Fitting an antibody to BolA-like protein 2

A surface that mixes charged, polar and hydrophobic groups poses an awkward problem: a binder must cover the greasy parts while compensating the polar groups for the water they lose. The largely helical site considered here, on BolA-like protein 2 from Cyclorrhapha, is such a surface.

Target sequence: MTQPNNRPGFITNSRLVPPAHTFGKKKTPKMSKYTAKYLEDKLKEQLQAQHVQVTDESDGCGGKFSVVIVSEAFKNKTLLQKHRLVNSTLAEELKEIHAFSQKSYTPEEWEKVQQQQQ

Starting antibody Fv: VH: QVQLVQSGAEVKKPGASVKVSCKASGYTFIFFDMEWVRQAPRQGLEWMGEIFPRSGSTRLNQKFKDRVTMTRDTSTSTVYMELSSLRSEDTAVYYCARAFIVLGFDYWGQGTLVTVSS VL: DIVMTQTPLSLSVTPGQPASISCRSSQSLDEDDEDIKLYWYLHKPGQPPQLLIYEVSNRASGVPDRFSGSGSGTDFTLKISRVEAEDVGVYYCMQYRDGTYTFGGGTKVEIK

In silico complex, binder last:
């Protein structure tokens, strides 16, 4: 019914692995073109955000990120509209980022979230 | 604050090229697209295309695709628009404008008059 | 490409009276809960264009509250509740969809 994946062990999902015997070891994980800091700074400036927190979920390889963004720019927007705004803001960067999740709040929504987490 | 300063007026003959510069200051140059818009005498505004300064990627109005080249120099925070094979109908004021998808074109340069005459 | 048609082409207004400018797109600008990318600019003589309204109805920073925008689908309106001398110029709508920006043909507003 299903067939096992018989790929060579050189490429797993978002990583590049040399195909042949290389001296000793795999390279340290490459930093992607984009760091968490870069994404934080861009989102903060473009969305005039009160708060931005970006976490690199790929252990520094830069292929997977999660973000929390607090901005007035999200006022009167549906969840889908908020996601599209953030994706449009990072359109070029998302061409190279394999996984990206977001939690986007107005300042008022953020206050409620923080109160519920106490 | 945000400022876009364009190069000075130019007079050209038909068939020549013109290269207009736009120097940005007061914000993070690589975070925003730059647009080029022109206005011929007694005509409306016409979008020519955009460049994303970090990558140099462009998106051009098909009307100009064969004659327009947009470039940038990130070390001087400057974008350039070159229009080749000039015709008398290319006589116009050329503007650069910073783009942000939510706000559209929020800051504009002062304009550069290009006159094409024999 | 989406064509943006503005009416009227020109408008002569007594100071203090309202003005209304229409912008019609050749295709609906609505899209699945997406904010409509419809903008209004004022181009005063001797100045670069300035943003007045973004996403149909939001005033840009520093724009007086006598300016308001509305609309959906193919029909959009800019209203000025009381025209002042400083409001003279050419008003343009602009849309963004599928990677392309398109301006309307402009509406000249004058004081009579």
């Amino acid at each position: 019914m299903t067939q096992p994946n018989n790929r060579p062990g050189f490429i797993t999902n978002s990583r590049l692995v040399p195909p042949a015997h290389t001296f000793g070891k795999k390279k340290t994980p490459k930093m992607s073109k984009y760091t968490a800091k870069y994404l934080e700074d861009k989102l903060k400036e473009q969305l005039q955000a009160q708060h931005v927190q970006v976490t690199d979920e790929s252990d520094g390889c830069g292929g997977k990120f999660s973000v929390v963004i607090v901005s007035e720019a999200f006022k009167n927007k549906t969840l889908l509209q908020k996601h599209r705004l953030v994706n449009s803001t990072l359109a070029e960067e998302l061409k190279e980022i394999h996984a990206f999740s977001q939690k986007s709040y107005t300042p008022e929504e953020w206050e409620k979230v923080q109160q519920q987490q106490q | 604050q945000v400022q876009l300063v364009q190069s000075g007026a130019e007079v050209k003959k038909p068939g020549a090229s013109v290269k207009v510069s736009c120097k940005a200051s007061g914000y993070t140059f690589i975070f925003f697209d730059m647009e080029w818009v022109r206005q011929a005498p007694r005509q409306g505004l016409e979008w020519m295309g955009e460049i994303f300064p970090r990558s140099g990627s462009t998106r051009l109005n098909q009307k100009f695709k064969d004659r327009v080249t947009m470039t940038r120099d990130t070390s001087t925070s400057t974008v350039y628009m070159e229009l080749s094979s000039l015709r008398s109908e290319d006589t116009a004021v050329y503007y650069c404008a910073r783009a942000f998808i939510v706000l559209g074109f929020d800051y504009w340069g002062q304009g550069t008059l290009v006159t094409v005459s024999s | 490409d989406i064509v943006m048609t503005q009416t009227p082409l020109s408008l002569s207004v007594t100071p203090g009276q309202p003005a209304s400018i229409s912008c019609r797109s050749s295709q609906s600008l609505d899209e699945d809960d997406e904010d409509i990318k419809l903008y209004w600019y004022l181009h005063k003589p001797g100045q670069p264009p300035q943003l007045l309204i973004y996403e149909v109805s939001n005033r840009a920073s520093g724009v007086p509250d006598r300016f308001s925008g509305s609309g959906s689908g193919t029909d959009f309106t800019l209203k000025i509740s009381r025209v002042e001398a400083e409001d003279v110029g050419v008003y343009y709508c602009m849309q963004y969809r599928d990677g392309t920006y398109t301006f309307g043909g402009g509406t000249k507003v004058e004081i009579k």

All structures and outcomes are computed rather than measured, with each mutation's effect inferred from how a model rates the predicted interface. Numbering is sequential along each chain. Binder residues are marked heavy or light, and unmarked residues are the target's.

The first mutant changes light Asp35 to Val in CDR-L1, where the aspartate forms a salt bridge with Lys77. Predicted affinity rises, and this becomes the running best. Valine rests against both Lys77 and Gln81. Long polar side chains have hydrocarbon stems, and covering these is probably worth more here than the charge pair.

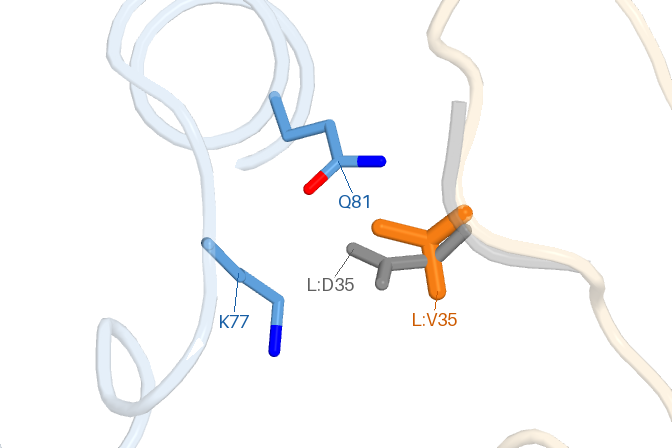
Light Asp35 to Val, with the old side chain gray, the new one orange, and target Lys77 and Gln81 blue. The close-ups each come from a single predicted structure, whose polar contacts are dashed; the text follows the consensus of the predictions, so the two can differ.

In the same loop, light Asp33 to Asn neutralizes a residue that touches Leu80 and hydrogen-bonds through its backbone to Arg84. Predicted affinity holds steady, and aspartate stays. Asparagine keeps the Leu80 contact without the hydrogen bond, suggesting that neither the bond nor the charge is decisive.

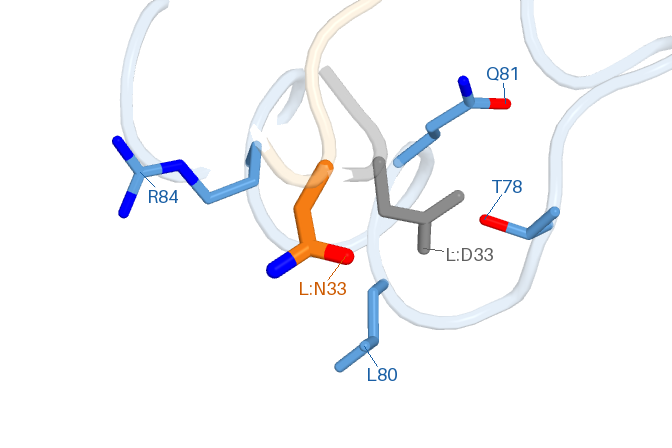
Light Asp33 to Asn, with target Thr78, Leu80, Gln81 and Arg84.

Light Val35 to Gly removes the side chain lying against Lys77 and Gln81. The mutant is predicted to bind worse and is dropped. Glycine only grazes Gln81, which supports the idea that valine contributes through packing, beyond simply removing a charge.

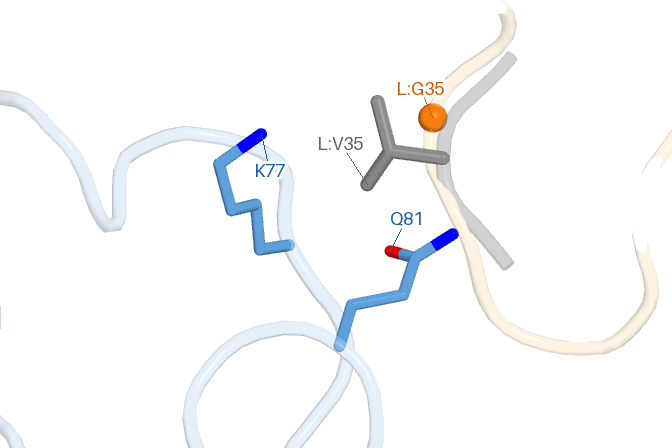
Light Val35 to Gly, beside target Lys77 and Gln81.

In CDR-H1, heavy Phe31 to Asp replaces a ring that lies across Tyr38, Asp41, Lys42 and Glu45 on a target helix. Predicted affinity falls sharply, so phenylalanine stays. The model cannot place this mutant reliably. A likely cause is that aspartate gives up broad packing while bringing negative charge toward two acidic residues.

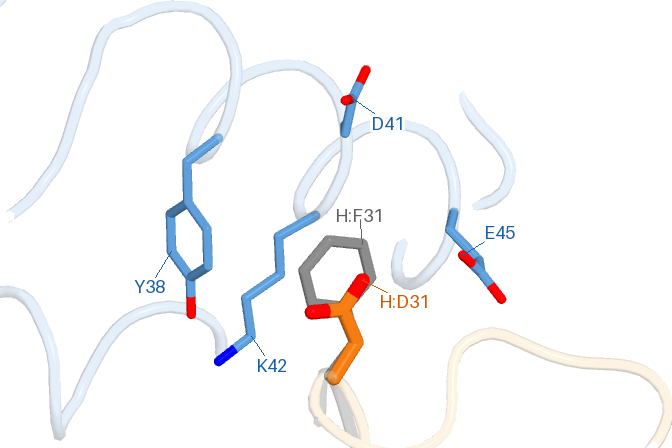
Heavy Phe31 to Asp, laid onto the earlier design's pose, with target Tyr38, Asp41, Lys42 and Glu45.

Heavy Phe31 to Tyr adds a hydroxyl to that same helix-facing ring. This mutant underperforms in silico and is set aside. Tyrosine touches the same residues, and its backbone hydrogen-bonds to Gln46, so the contacts do not explain the loss. The hydroxyl may be costly to accommodate.

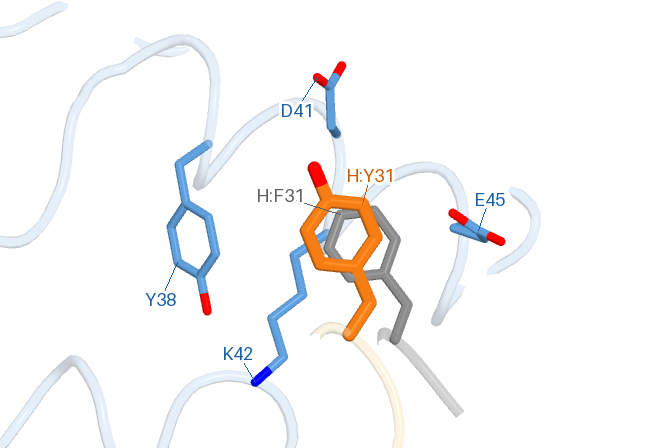
Heavy Phe31 to Tyr, with target Tyr38, Asp41, Lys42 and Glu45.

Light Glu55 to Pro alters a CDR-L2 residue that forms a salt bridge with Lys77. The mutant is expected to be a far weaker binder, and glutamate is retained. No dependable complex emerges. Proline cannot pair with the lysine and also restricts the backbone, and either effect could be responsible.

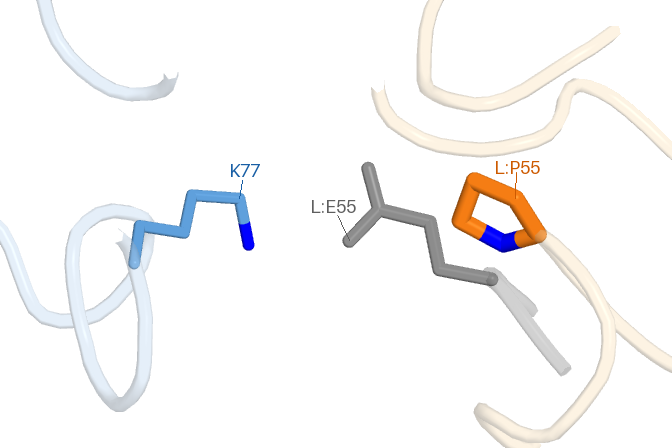
Light Glu55 to Pro, with target Lys77.

In CDR-H2, heavy Arg54 to Leu replaces a side chain that leans on Tyr34 and Tyr38 but sits near the like charge of Lys33. Predicted binding is about the same, and arginine remains. Leucine only brushes Tyr38, so relief from repulsion may offset lost packing, or the position may contribute little.

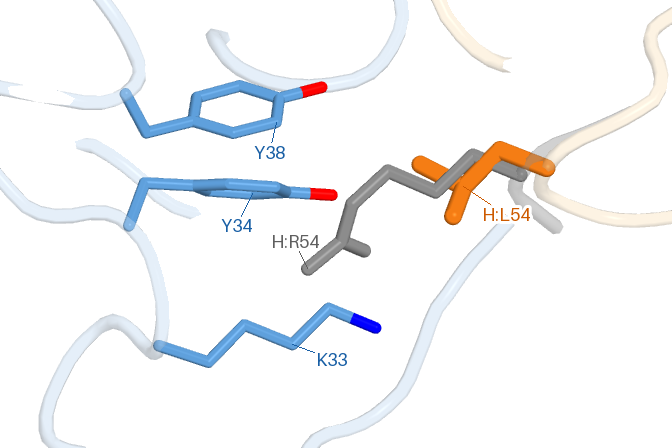
Heavy Arg54 to Leu, with target Lys33, Tyr34 and Tyr38.

Heavy Ile101 to Pro changes a CDR-H3 residue in contact with Leu85 and Ser88. The mutant ties with the running best in silico and is not adopted. Proline has no consistent contact with the target, and the contacts leave it unclear why this costs so little.

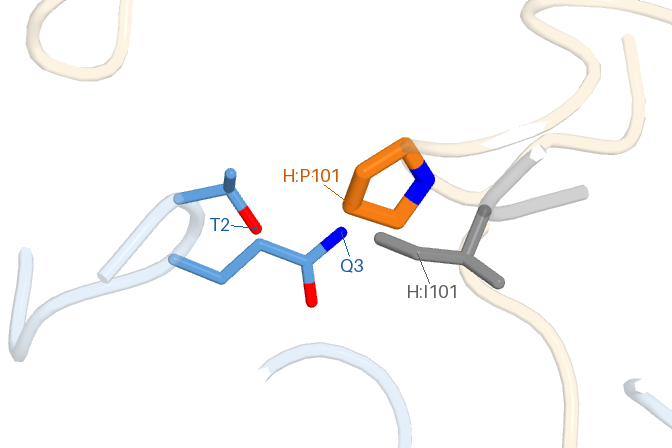
Heavy Ile101 to Pro, with the old binder laid onto the new pose and target Thr2 and Gln3 drawn.

Heavy Ser55 to Tyr enlarges a CDR-H2 residue that just reaches Glu92. It is predicted to bind much worse, so serine stays. The binding arrangement becomes uncertain, perhaps because there is no room for a ring where the serine sits.

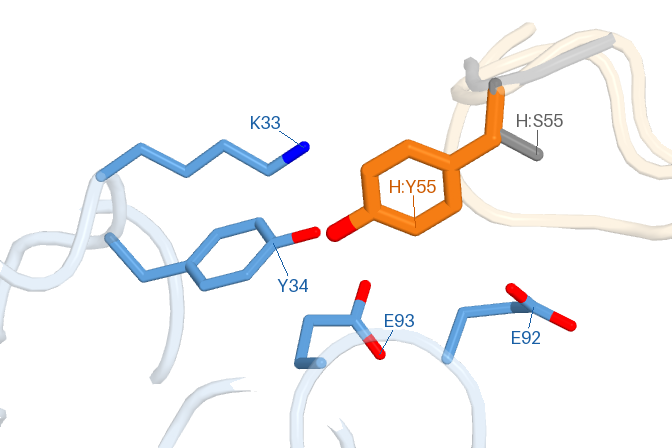
Heavy Ser55 to Tyr, laid onto the earlier design's pose, with target Lys33, Tyr34, Glu92 and Glu93.

The next mutant combines heavy Phe52 to Leu with light Asp32 to Glu. The phenylalanine, in CDR-H2, rests on Glu92, while the aspartate, in CDR-L1, hydrogen-bonds through its backbone to Arg84. The pair outperforms the running best in silico, and both mutations are carried forward. Each new residue makes the same contact as its predecessor, so the gain has no evident explanation, and neither mutation can be credited alone.

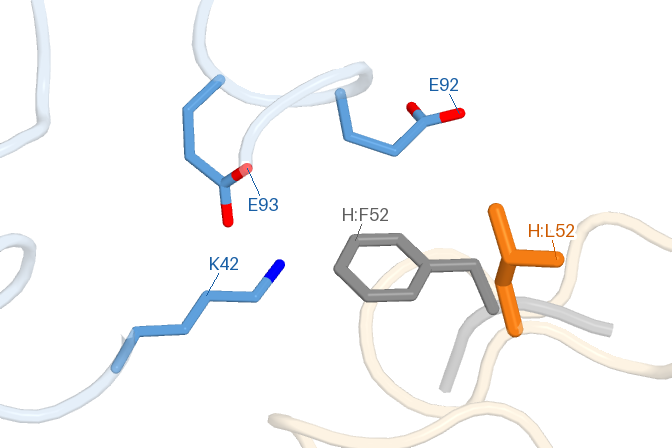
Heavy Phe52 to Leu, with target Lys42, Glu92 and Glu93.

Heavy Phe31 to Pro returns to the ring spanning Tyr38, Asp41, Lys42 and Glu45. Predicted affinity falls steeply, and the mutation is discarded. The model settles on no trustworthy placement. Proline, like aspartate, lacks the broad face that this helix seems to favor, and it may also distort the loop.

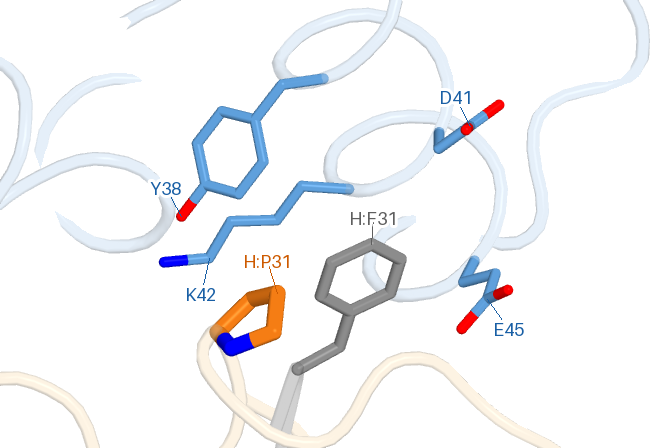
Heavy Phe31 to Pro, with target Tyr38, Asp41, Lys42 and Glu45.

In CDR-H3, heavy Phe100 to Ile replaces a ring touching Gln46 and Leu47. This mutant is expected to be a stronger binder and becomes the running best. Isoleucine keeps only the Gln46 contact, and the antibody shifts on the target. A smaller side chain may let the loop settle more comfortably.

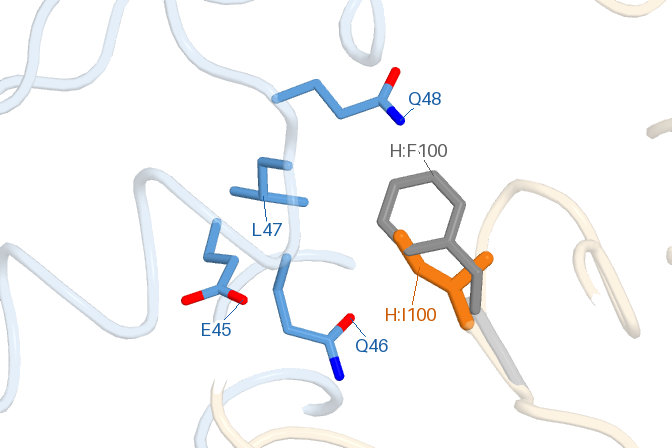
Heavy Phe100 to Ile, with target Glu45, Gln46, Leu47 and Gln48.

Next door, heavy Ala99 to Val adds bulk to a residue that scarcely meets Gln46. Predicted affinity is essentially unchanged, and alanine is kept. Valine's contact is just as marginal, which probably explains the indifference.

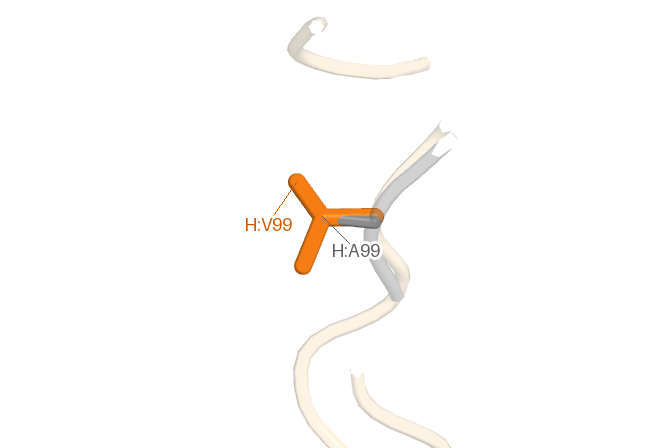
Heavy Ala99 to Val, with no target residue close enough to be drawn.

Heavy Val102 to Ile lengthens a CDR-H3 side chain that sits against Leu85. The two designs perform alike in silico, so valine stays. Isoleucine reaches Ala73 as well, and the backbone of heavy Ile101 gains a hydrogen bond to Gln46. Added contacts evidently need not improve the prediction.

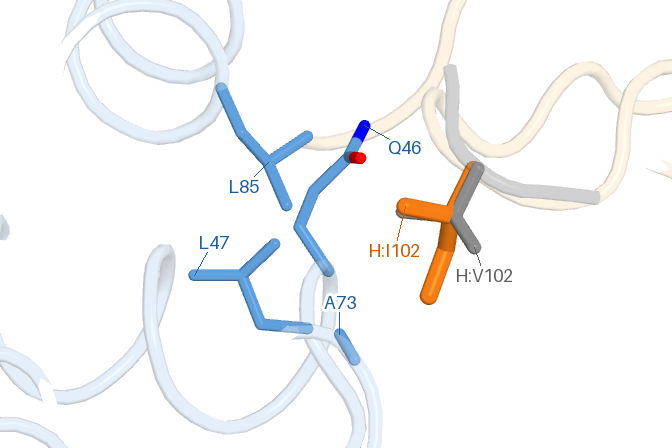
Heavy Val102 to Ile, with target Gln46, Leu47, Ala73 and Leu85.

Heavy Arg54 to Ser shortens the residue lying against Tyr34 and Tyr38, close to Lys33. Predicted binding hardly moves, and the running best stands. Serine makes no lasting target contact. Together with the leucine result, this suggests that arginine offers little net benefit here.

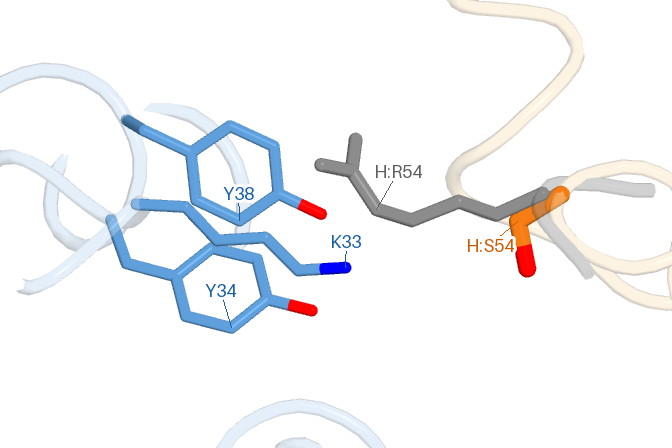
Heavy Arg54 to Ser, with target Lys33, Tyr34 and Tyr38.

Heavy Ile100 to Asn puts an amide in place of the hydrocarbon touching Gln46. The mutant is predicted to bind better, and the mutation is kept. Asparagine hydrogen-bonds to the backbone of Gln46, while heavy Ile101 gains both packing and a backbone hydrogen bond with that residue. The progression from phenylalanine through isoleucine to asparagine suggests that this spot suits a compact side chain able to satisfy a polar backbone group.

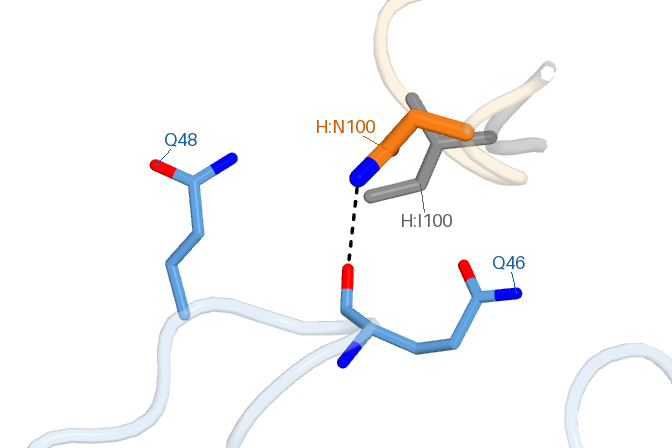
Heavy Ile100 to Asn, with target Gln46 and Gln48.

This mutant is the best overall and is expected to be a far stronger binder than the start, with a confidently modelled interface. It carries heavy Phe52 to Leu, heavy Phe100 to Asn, light Asp32 to Glu and light Asp35 to Val.

Final sequence: VH: QVQLVQSGAEVKKPGASVKVSCKASGYTFIFFDMEWVRQAPRQGLEWMGEILPRSGSTRLNQKFKDRVTMTRDTSTSTVYMELSSLRSEDTAVYYCARANIVLGFDYWGQGTLVTVSS VL: DIVMTQTPLSLSVTPGQPASISCRSSQSLDEEDEVIKLYWYLHKPGQPPQLLIYEVSNRASGVPDRFSGSGSGTDFTLKISRVEAEDVGVYYCMQYRDGTYTFGGGTKVEIK

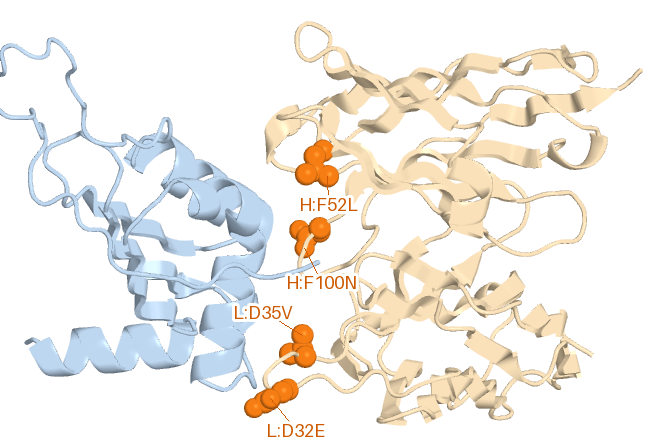
The whole final complex, with the target pale blue, the binder pale orange, and side chains that differ from the start as orange spheres.

Against this target, the predictions favor phenylalanine at heavy position 31, spread along the helix from Tyr38 to Glu45, and a compact hydrogen-bonding residue at heavy 100, facing the backbone of Gln46. Around Lys77 they favor a division of labor, with glutamate at light 55 supplying the charge and valine at light 35 supplying nonpolar packing. Heavy Leu52 and light Glu32 are supported only as a pair. Heavy Ile101 and heavy Val102 cover the region around Leu85, though each tolerates the replacement tried, as do heavy 54, heavy 99 and light 33.

The predictions argue against aspartate, proline or even tyrosine at heavy 31, a large ring at heavy 55 or heavy 100, proline at light 55, and glycine or aspartate at light 35. They favor matching each side chain to the particular atoms it faces, whether a charged tip, a hydrocarbon stem or the backbone.